The surface in question is a patch of β-strands and their adjoining loops on a thioesterase domain-containing protein from Alphaproteobacteria. What does a helical minibinder of 92 residues need in order to cover it well?

The target's sequence: MTKALPEADQQATGQDETGPSQSDQTFQIEDPGVQQLVGYKTTIDRQDGSCVVILDLQPPHLNRHGILHGGIVATLLDVVCGNTASQFFDRENHAALVTVSLTLSYVAAVRKGRITATARVTGGGASIAHLFGELHDDEGRLLATATGVFKRIRK

The starting binder's sequence: GLEAVVALPITDLFVFLNVLKAKSDDPETRRETERAARVARRAYHAFLREVARRGLDPEDPRVREARDRLPQRPEVRRAIRRALEAAERAAQ

In silico complex, binder last:
């Protein structure tokens, strides 16, 4: 199911009342490597290509002080910015790309709950895209931001 | 529409607003979405403080139900409406 709705509480966050099911409006990215290792979920809106990455925090995500590891933050922001860039380059085929740079600002610590990354394109053309990403906790607090540059590759 | 959005549990509302902000290049939509998130967060934090002050269990089903109705409070509803109207205008 790749279009819009039954367990897409993400997609249900404002979209389920007027459109087809969440599976008609969204699809999930499957990445068996780091996605399985970390445990985040990635969904993309079919209409506008926007990406949401969600992670429910578990003990392995935390450092020895009980605070979300900065490396996990970077991973989520790289993933959300990269998928948004892929959609910017090619909505139909989800373009292949590489991260050229990713600069993070860590704003606040988090210890538990669901965290959500989003991104938007701030500039770009056919082969280079500039992204701004944000990570929020389940109370809407800003946890971190990223600026990123992504380069489309042919394959 | 508005009624579907205010029916969301408060934590899902924050996801919705962050996504709406991320989708928009329109400065007014971004501003109104950020404002709606601040209004909702104030209501949520005030609610959490009251739960703590009264010694209530945050996981009690009645407390959770009240939490999930927070988006329906008038000030939150109004802020959501403004953000949605701004987004609608930008799409025209």
């Amino acid at each position: 199911m790749t279009k819009a709705l039954p367990e897409a509480d993400q997609q249900a966050t404002g979209q389920d009342e007027t459109g087809p099911s969440q599976s008609d409006q969204t699809f999930q990215i499957e990445d068996p490597g780091v996605q399985q290792l970390v445990g985040y979920k990635t969904t993309i809106d079919r209409q506008d290509g926007s990406c949401v990455v969600i992670l429910d925090l578990q003990p392995p995500h935390l450092n020895r002080h009980g605070i979300l590891h900065g490396g996990i933050v970077a991973t989520l922001l790289d993933v959300v910015c990269g998928n948004t860039a892929s959609q910017f380059f090619d909505r139909e085929n989800h373009a292949a790309l590489v991260t050229v740079s990713l600069t993070l600002s860590y704003v606040a610590a988090v210890r538990k709950g669901r965290i959500t990354a989003t991104a938007r394109v701030t500039g770009g053309g056919a082969s280079i895209a500039h992204l701004f990403g944000e990570l929020h906790d389940d109370e809407g607090r800003l946890l971190a931001t990223a600026t990123g540059v992504f380069k489309r590759i042919r394959k | 529409g508005l009624e579907a959005v205010v029916a969301l549990p408060i934590t899902d509302l924050f996801v919705f607003l962050n996504v709406l902000k991320a989708k928009s290049d329109d400065p007014e939509t971004r501003r109104e979405t950020e404002r709606a998130a601040r209004v909702a967060r104030r209501a949520y934090h005030a609610f959490l403080r009251e739960v703590a002050r009264r010694g209530l269990d945050p996981e009690d089903p009645r407390v959770r139900e009240a939490r999930d109705r927070l988006p329906q409070r008038p000030e939150v509803r109004r802020a959501i409406r403004r953000a949605l109207e701004a987004a609608e205008r930008a799409a025209q």

All structures and binding outcomes here come from computation, not measurement. Each step makes one or two swaps in the reference, the best design so far, and is judged against it. We begin with the starting binder, which has no reliable placement on the target.

What does L8F/R41E do to the binder's affinity? It is predicted to lower it. A loop leucine becomes aromatic, and a positive charge on helix 3 turns negative. Neither design docks convincingly, so contacts cannot tell us which swap matters.

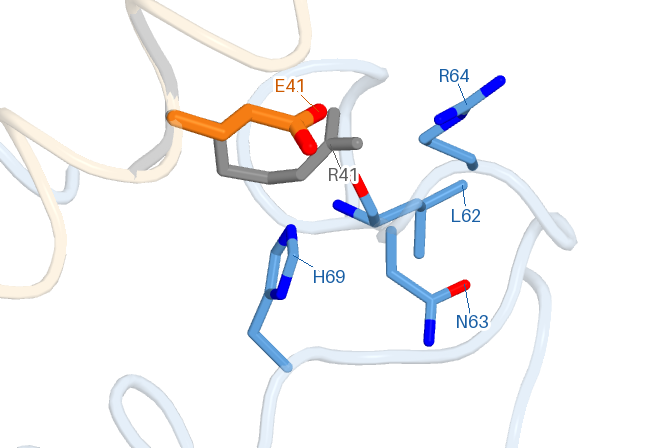
R41E near target Leu62, Asn63, Arg64 and His69, with the old binder laid onto the new pose, the old side chain gray, the new one orange and target residues blue. In every panel, a dashed line is a polar contact in that particular model; the text goes by what most predictions agree on, which may be fewer bonds.

Could D12L weaken the interaction? Yes, it likely does. Helix 2 trades a carboxylate for a hydrophobic side chain of similar size. The charge may be useful, but without a settled pose that remains a guess.

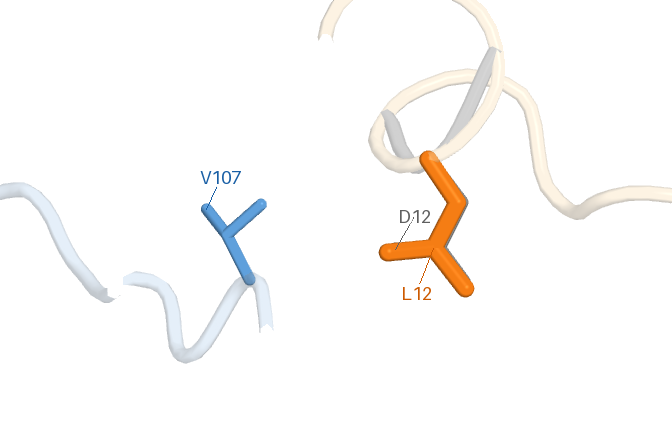
D12L near target Val107, with the old binder laid onto the new pose.

Suppose G1N/R30Y were present: would this be a poorer binder? Yes, a poorer one is predicted. The flexible first residue gains an amide, and an arginine on helix 3 becomes an uncharged aromatic. There is no dependable interface to explain the loss.

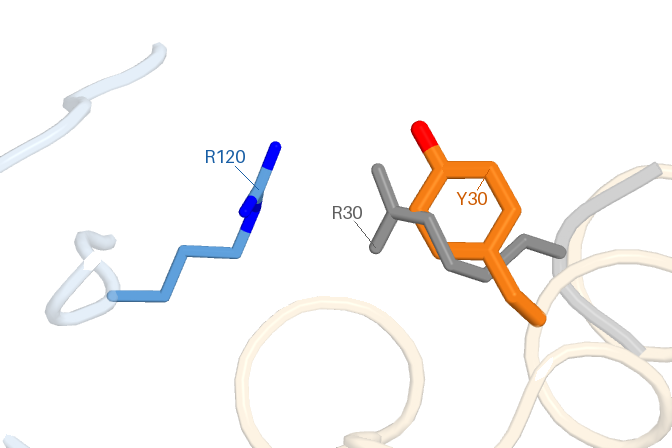
R30Y near target Arg120.

Which way does binding move with A4N/L8R? Neither way to speak of, in the model. Helix 1 and the loop at position 8 both become more polar, the placement stays uncertain, and the swaps are not kept.

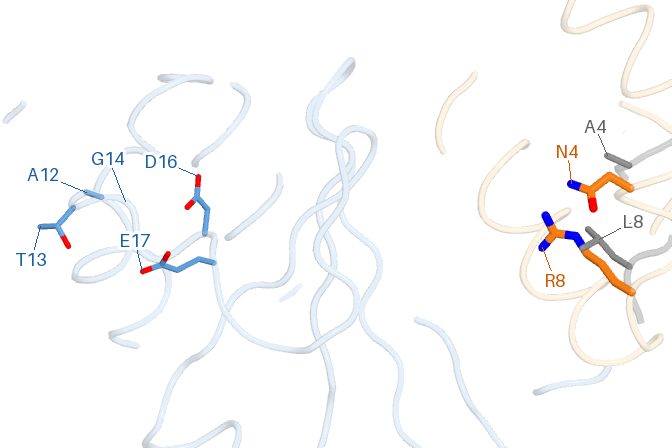
A4N/L8R near target Ala12, Thr13, Gly14, Asp16 and Glu17.

Is A4Y/R30E likely to strengthen binding? No, it is expected to weaken it. Helix 1 gains a bulky ring and helix 3 has a charge reversed. Both steps that remove the binder's Arg30 fare worse, but each includes another swap, so the cause stays open.

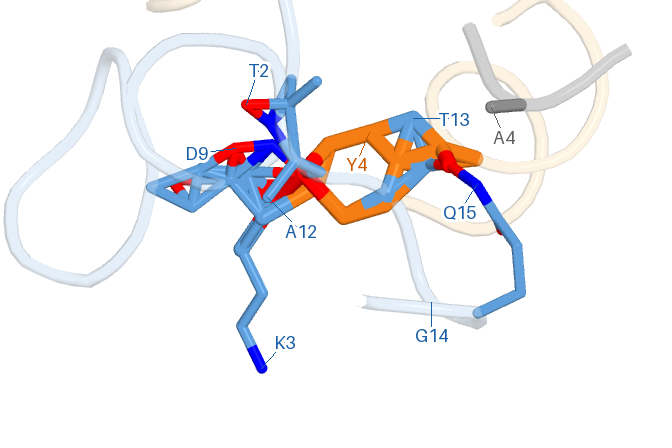
A4Y among target residues including Thr2, Lys3, Asp9 and Gln15.

Would L8M/K23R hurt how this binder sticks? Yes, it is predicted to hurt. The swaps are conservative, keeping the loop residue hydrophobic and the helix 2 residue positive, and no trustworthy contacts account for the decline.

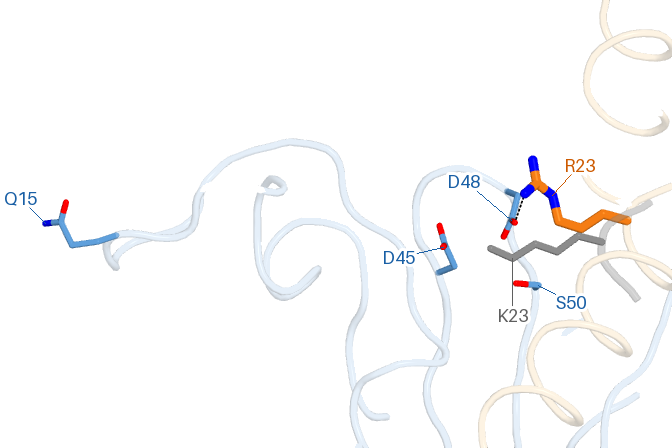
K23R near target Gln15, Asp45, Asp48 and Ser50.

What does Y44R/H45R do to affinity? Nothing meaningful; computed affinity holds steady. Neighbouring rings on helix 3 become arginines, but the added positive charge does not settle the binder anywhere. The starting design remains the reference.

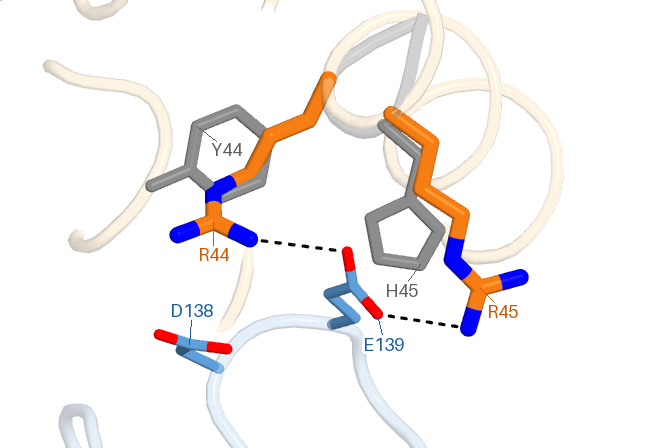
Y44R/H45R near target Asp138 and Glu139, with the old binder laid onto the new pose.

Could F14V weaken the interaction? Yes, the prediction is that it does. Helix 2 loses a broad aromatic surface and gains a β-branched residue less suited to helices. Either might matter, though neither design is placed well enough to tell.

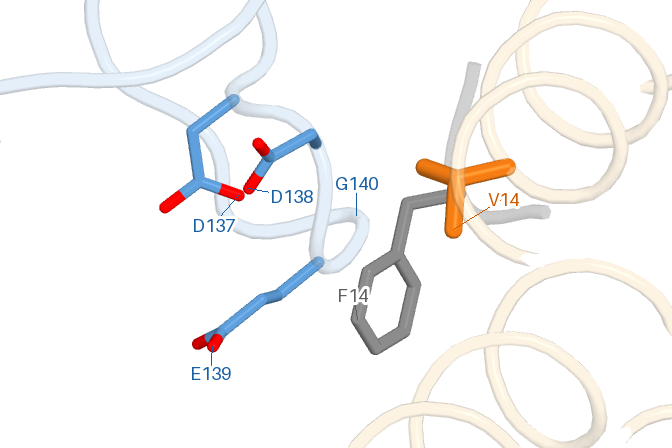
F14V beside the target stretch from Asp137 to Gly140.

Suppose we have N18I: does the binder become poorer? No, it is predicted to become better. A credible pose appears, with Ile18 on helix 2 resting against target Thr116, His136 and Gly140. An asparagine amide is costly to bury without hydrogen-bond partners, whereas isoleucine can lie against a threonine methyl or a histidine ring. That probably explains the gain, and this design becomes the reference.

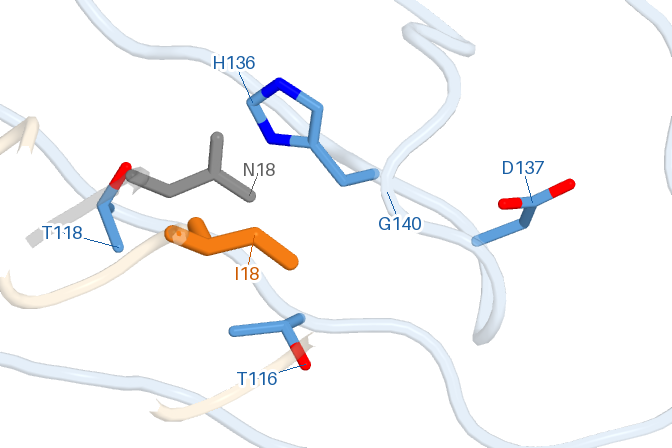
N18I near target Thr116, Thr118, His136 and Gly140.

In which direction does L8K/V19W move binding? Sharply upward in the model, and the binder takes a different pose. On helix 2, Val19 touches only target Val52. Trp19 spreads across target Thr43, Ile44, Asp45, Ser50, Cys51 and Val52, and hydrogen-bonds to Ser50. An indole suits such a site, offering a wide, flat face to neighbouring strands along with a hydrogen-bond donor.

In the binder's loop, Leu8 touches target Ala8, while Lys8 finds no lasting partner. The contacts point to tryptophan, although this step alone cannot separate the swaps. Both pass into the reference.

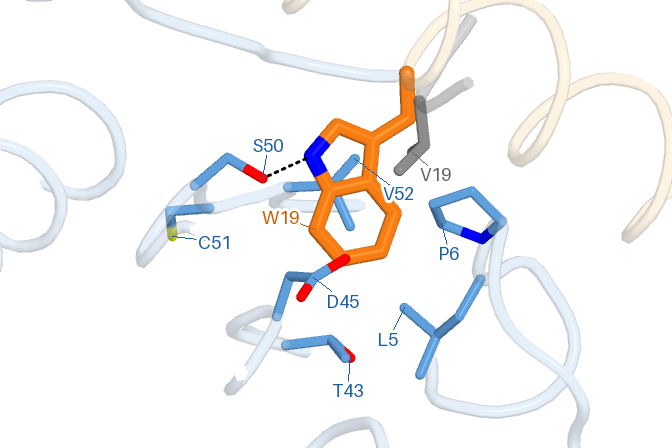
V19W among target residues including Thr43, Asp45, Ser50, Cys51 and Val52.

Is R41M likely to strengthen binding? No, predicted binding falls steeply. From helix 3, Arg41 hydrogen-bonds to the backbone of target Asp138 and Glu139 and leans against Glu139. Methionine keeps much of the length but has neither the charge nor the donors, and the variant loses its defined pose. A polar hold on this acidic loop seems important, so Arg41 stays.

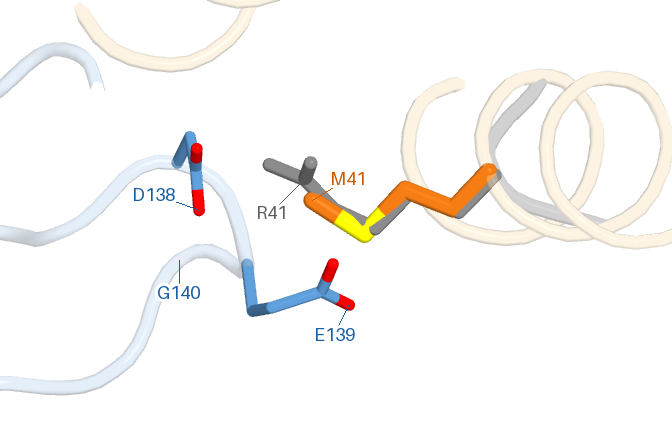
R41M near target Asp138, Glu139 and Gly140, with the variant laid onto the earlier design's pose.

Would V15T/Y44R hurt the binder's grip? No, it is predicted to help a great deal. On helix 2, Val15 lies against target Ile54 and Arg114. Threonine has nearly the same shape, keeps the Ile54 contact and adds a hydrogen bond to Arg114. On helix 3, Tyr44 has no consistent partner, whereas Arg44 forms salt bridges with target Asp138 and Glu139 and hydrogen-bonds to the Asp138 backbone. The pose shifts, and the binder's Thr11 now meets Arg114 too. Both swaps join the reference.

Recall that Y44R brings no gain in the starting design when paired with H45R. Perhaps the arginine helps only once helix 2 is anchored, or perhaps H45R offsets it.

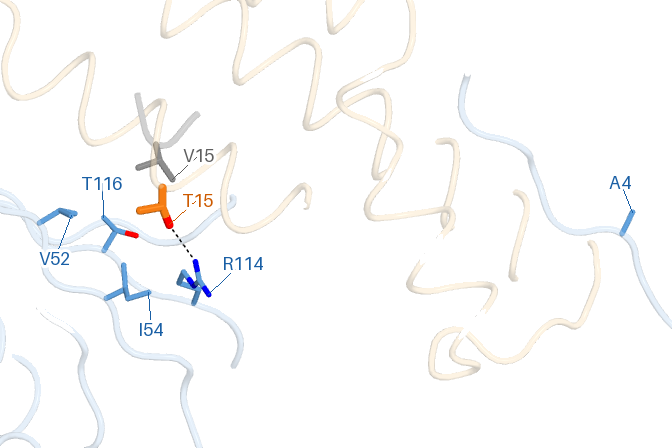
V15T near target Val52, Ile54, Arg114 and Thr116.

What does A66F/Q72T do to affinity? It lowers the predicted affinity greatly. Both positions lie on helix 4, where neither original residue steadily engages the target. Phe66 reaches target Pro6, while Thr72 remains unengaged. The pose shifts, bringing the binder's Ile18 against target His136 and breaking the hydrogen bond from the binder's Thr15 to target Arg114. The new packing may draw the binder out of a better arrangement, but neither swap can be blamed alone.

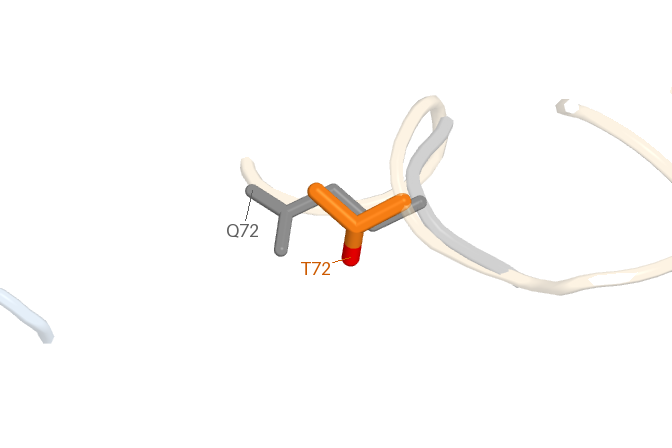
Q72T, with the old binder laid onto the new pose and no target residue close enough to draw.

Could R44M weaken the interaction? Yes, a weaker one is expected. The salt bridges to target Asp138 and Glu139 disappear along with the backbone hydrogen bond, and Met44 makes no stable contact in their place. As the pose shifts, the binder's Phe14 also leaves Asp138. Because this swap stands alone, it suggests that arginine's charged head contributes something a long side chain alone cannot.

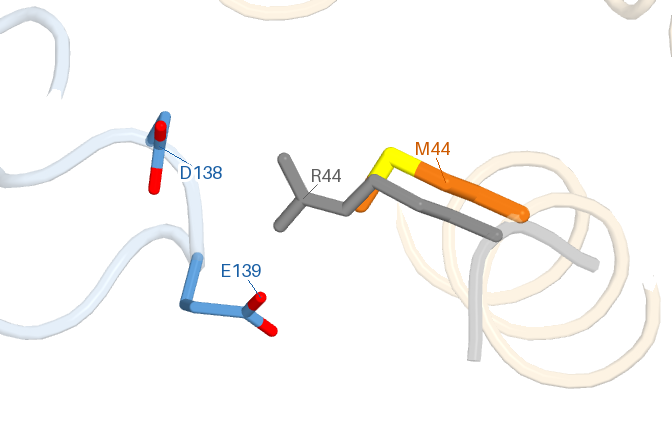
R44M near target Asp138 and Glu139.

Suppose W19V/R44Y were present: would the binder be poorer? Yes, far poorer by prediction. Both positions return to their starting residues, and the binder sits differently. Val19 keeps only target Val52 from the tryptophan's broad footprint, and Tyr44 touches target Glu139 without arginine's salt bridges or hydrogen bond. The holds on the strands and on the acidic loop appear to loosen together.

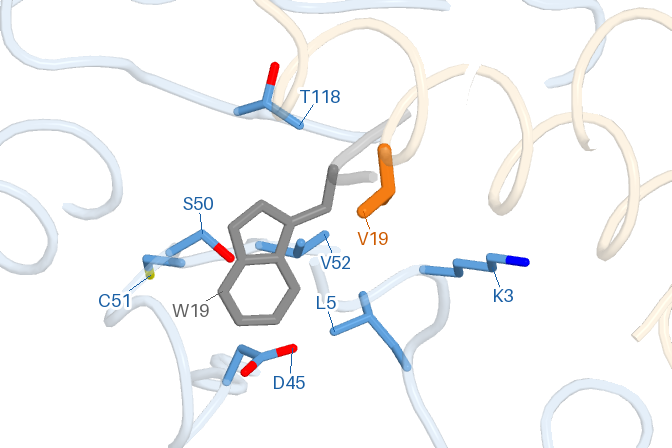
W19V among target residues including Asp45, Ser50, Cys51, Val52 and Thr118.

Which way does binding go for F14N/W19L? Steeply downward in the model. On helix 2, Asn14 keeps phenylalanine's contact with target Asp138 and even adds a hydrogen bond to its backbone. Leu19, however, reaches only target Val52 and Thr118 and cannot bond to Ser50. Elsewhere, the binder's Thr15 loses its hold on target Ile54 and Arg114, and its Arg44 loses the salt bridge to target Glu139. Both variants that give up Trp19 fare far worse, suggesting that a smaller hydrophobic residue is not enough, though each carries a second swap.

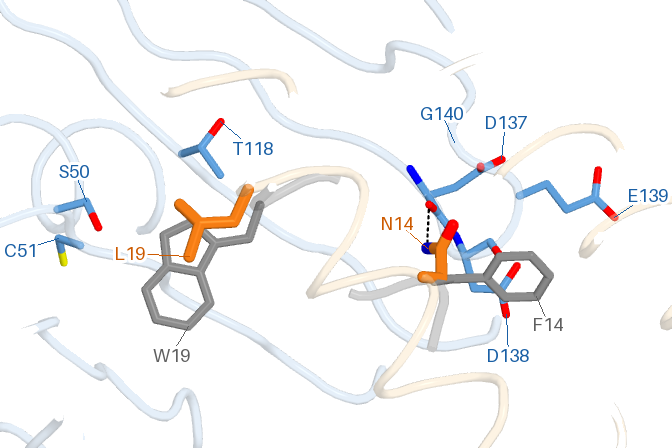
F14N/W19L near target Ser50, Cys51, Thr118, Asp138 and Glu139.

The best design overall is therefore the reference carrying L8K/V15T/N18I/V19W/Y44R. It is predicted to bind far better than the starting design, through a well-defined interface.

Its sequence: GLEAVVAKPITDLFTFLIWLKAKSDDPETRRETERAARVARRARHAFLREVARRGLDPEDPRVREARDRLPQRPEVRRAIRRALEAAERAAQ

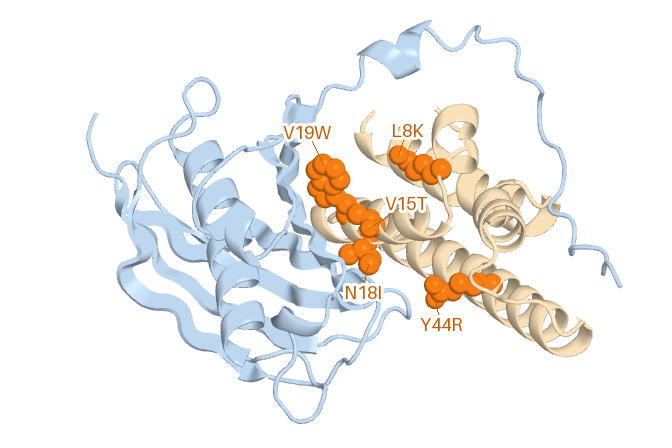
The whole final complex, with the target pale blue, the binder pale orange and the side chains that differ from the start as orange spheres.

So what does this target want from a binder? On helix 2, the predictions favor a broad aromatic with a hydrogen-bond donor, Trp19, across the strands around target Ser50 and Val52. Beside it they favor hydrophobic Ile18 against target Thr116, and small, hydroxyl-bearing Thr15 at target Ile54 and Arg114. On helix 3, they favor arginines at 41 and 44, facing the acidic loop of target Asp138 and Glu139.

Other binder residues support these in the final model. Asp12 pairs with target Arg114, Lys23 pairs with target Asp45 and Asp48, Phe14 lies against target Asp138, and His45 hydrogen-bonds to target Glu139.

The predictions argue against making Asp12, Arg41 or Arg44 hydrophobic and against shrinking Phe14. With less certainty, since those swaps come in pairs, they also argue against shrinking Trp19 or adding bulk at position 66 on helix 4. Overall, they favor broad packing on the strands, with complementary charges around the edges.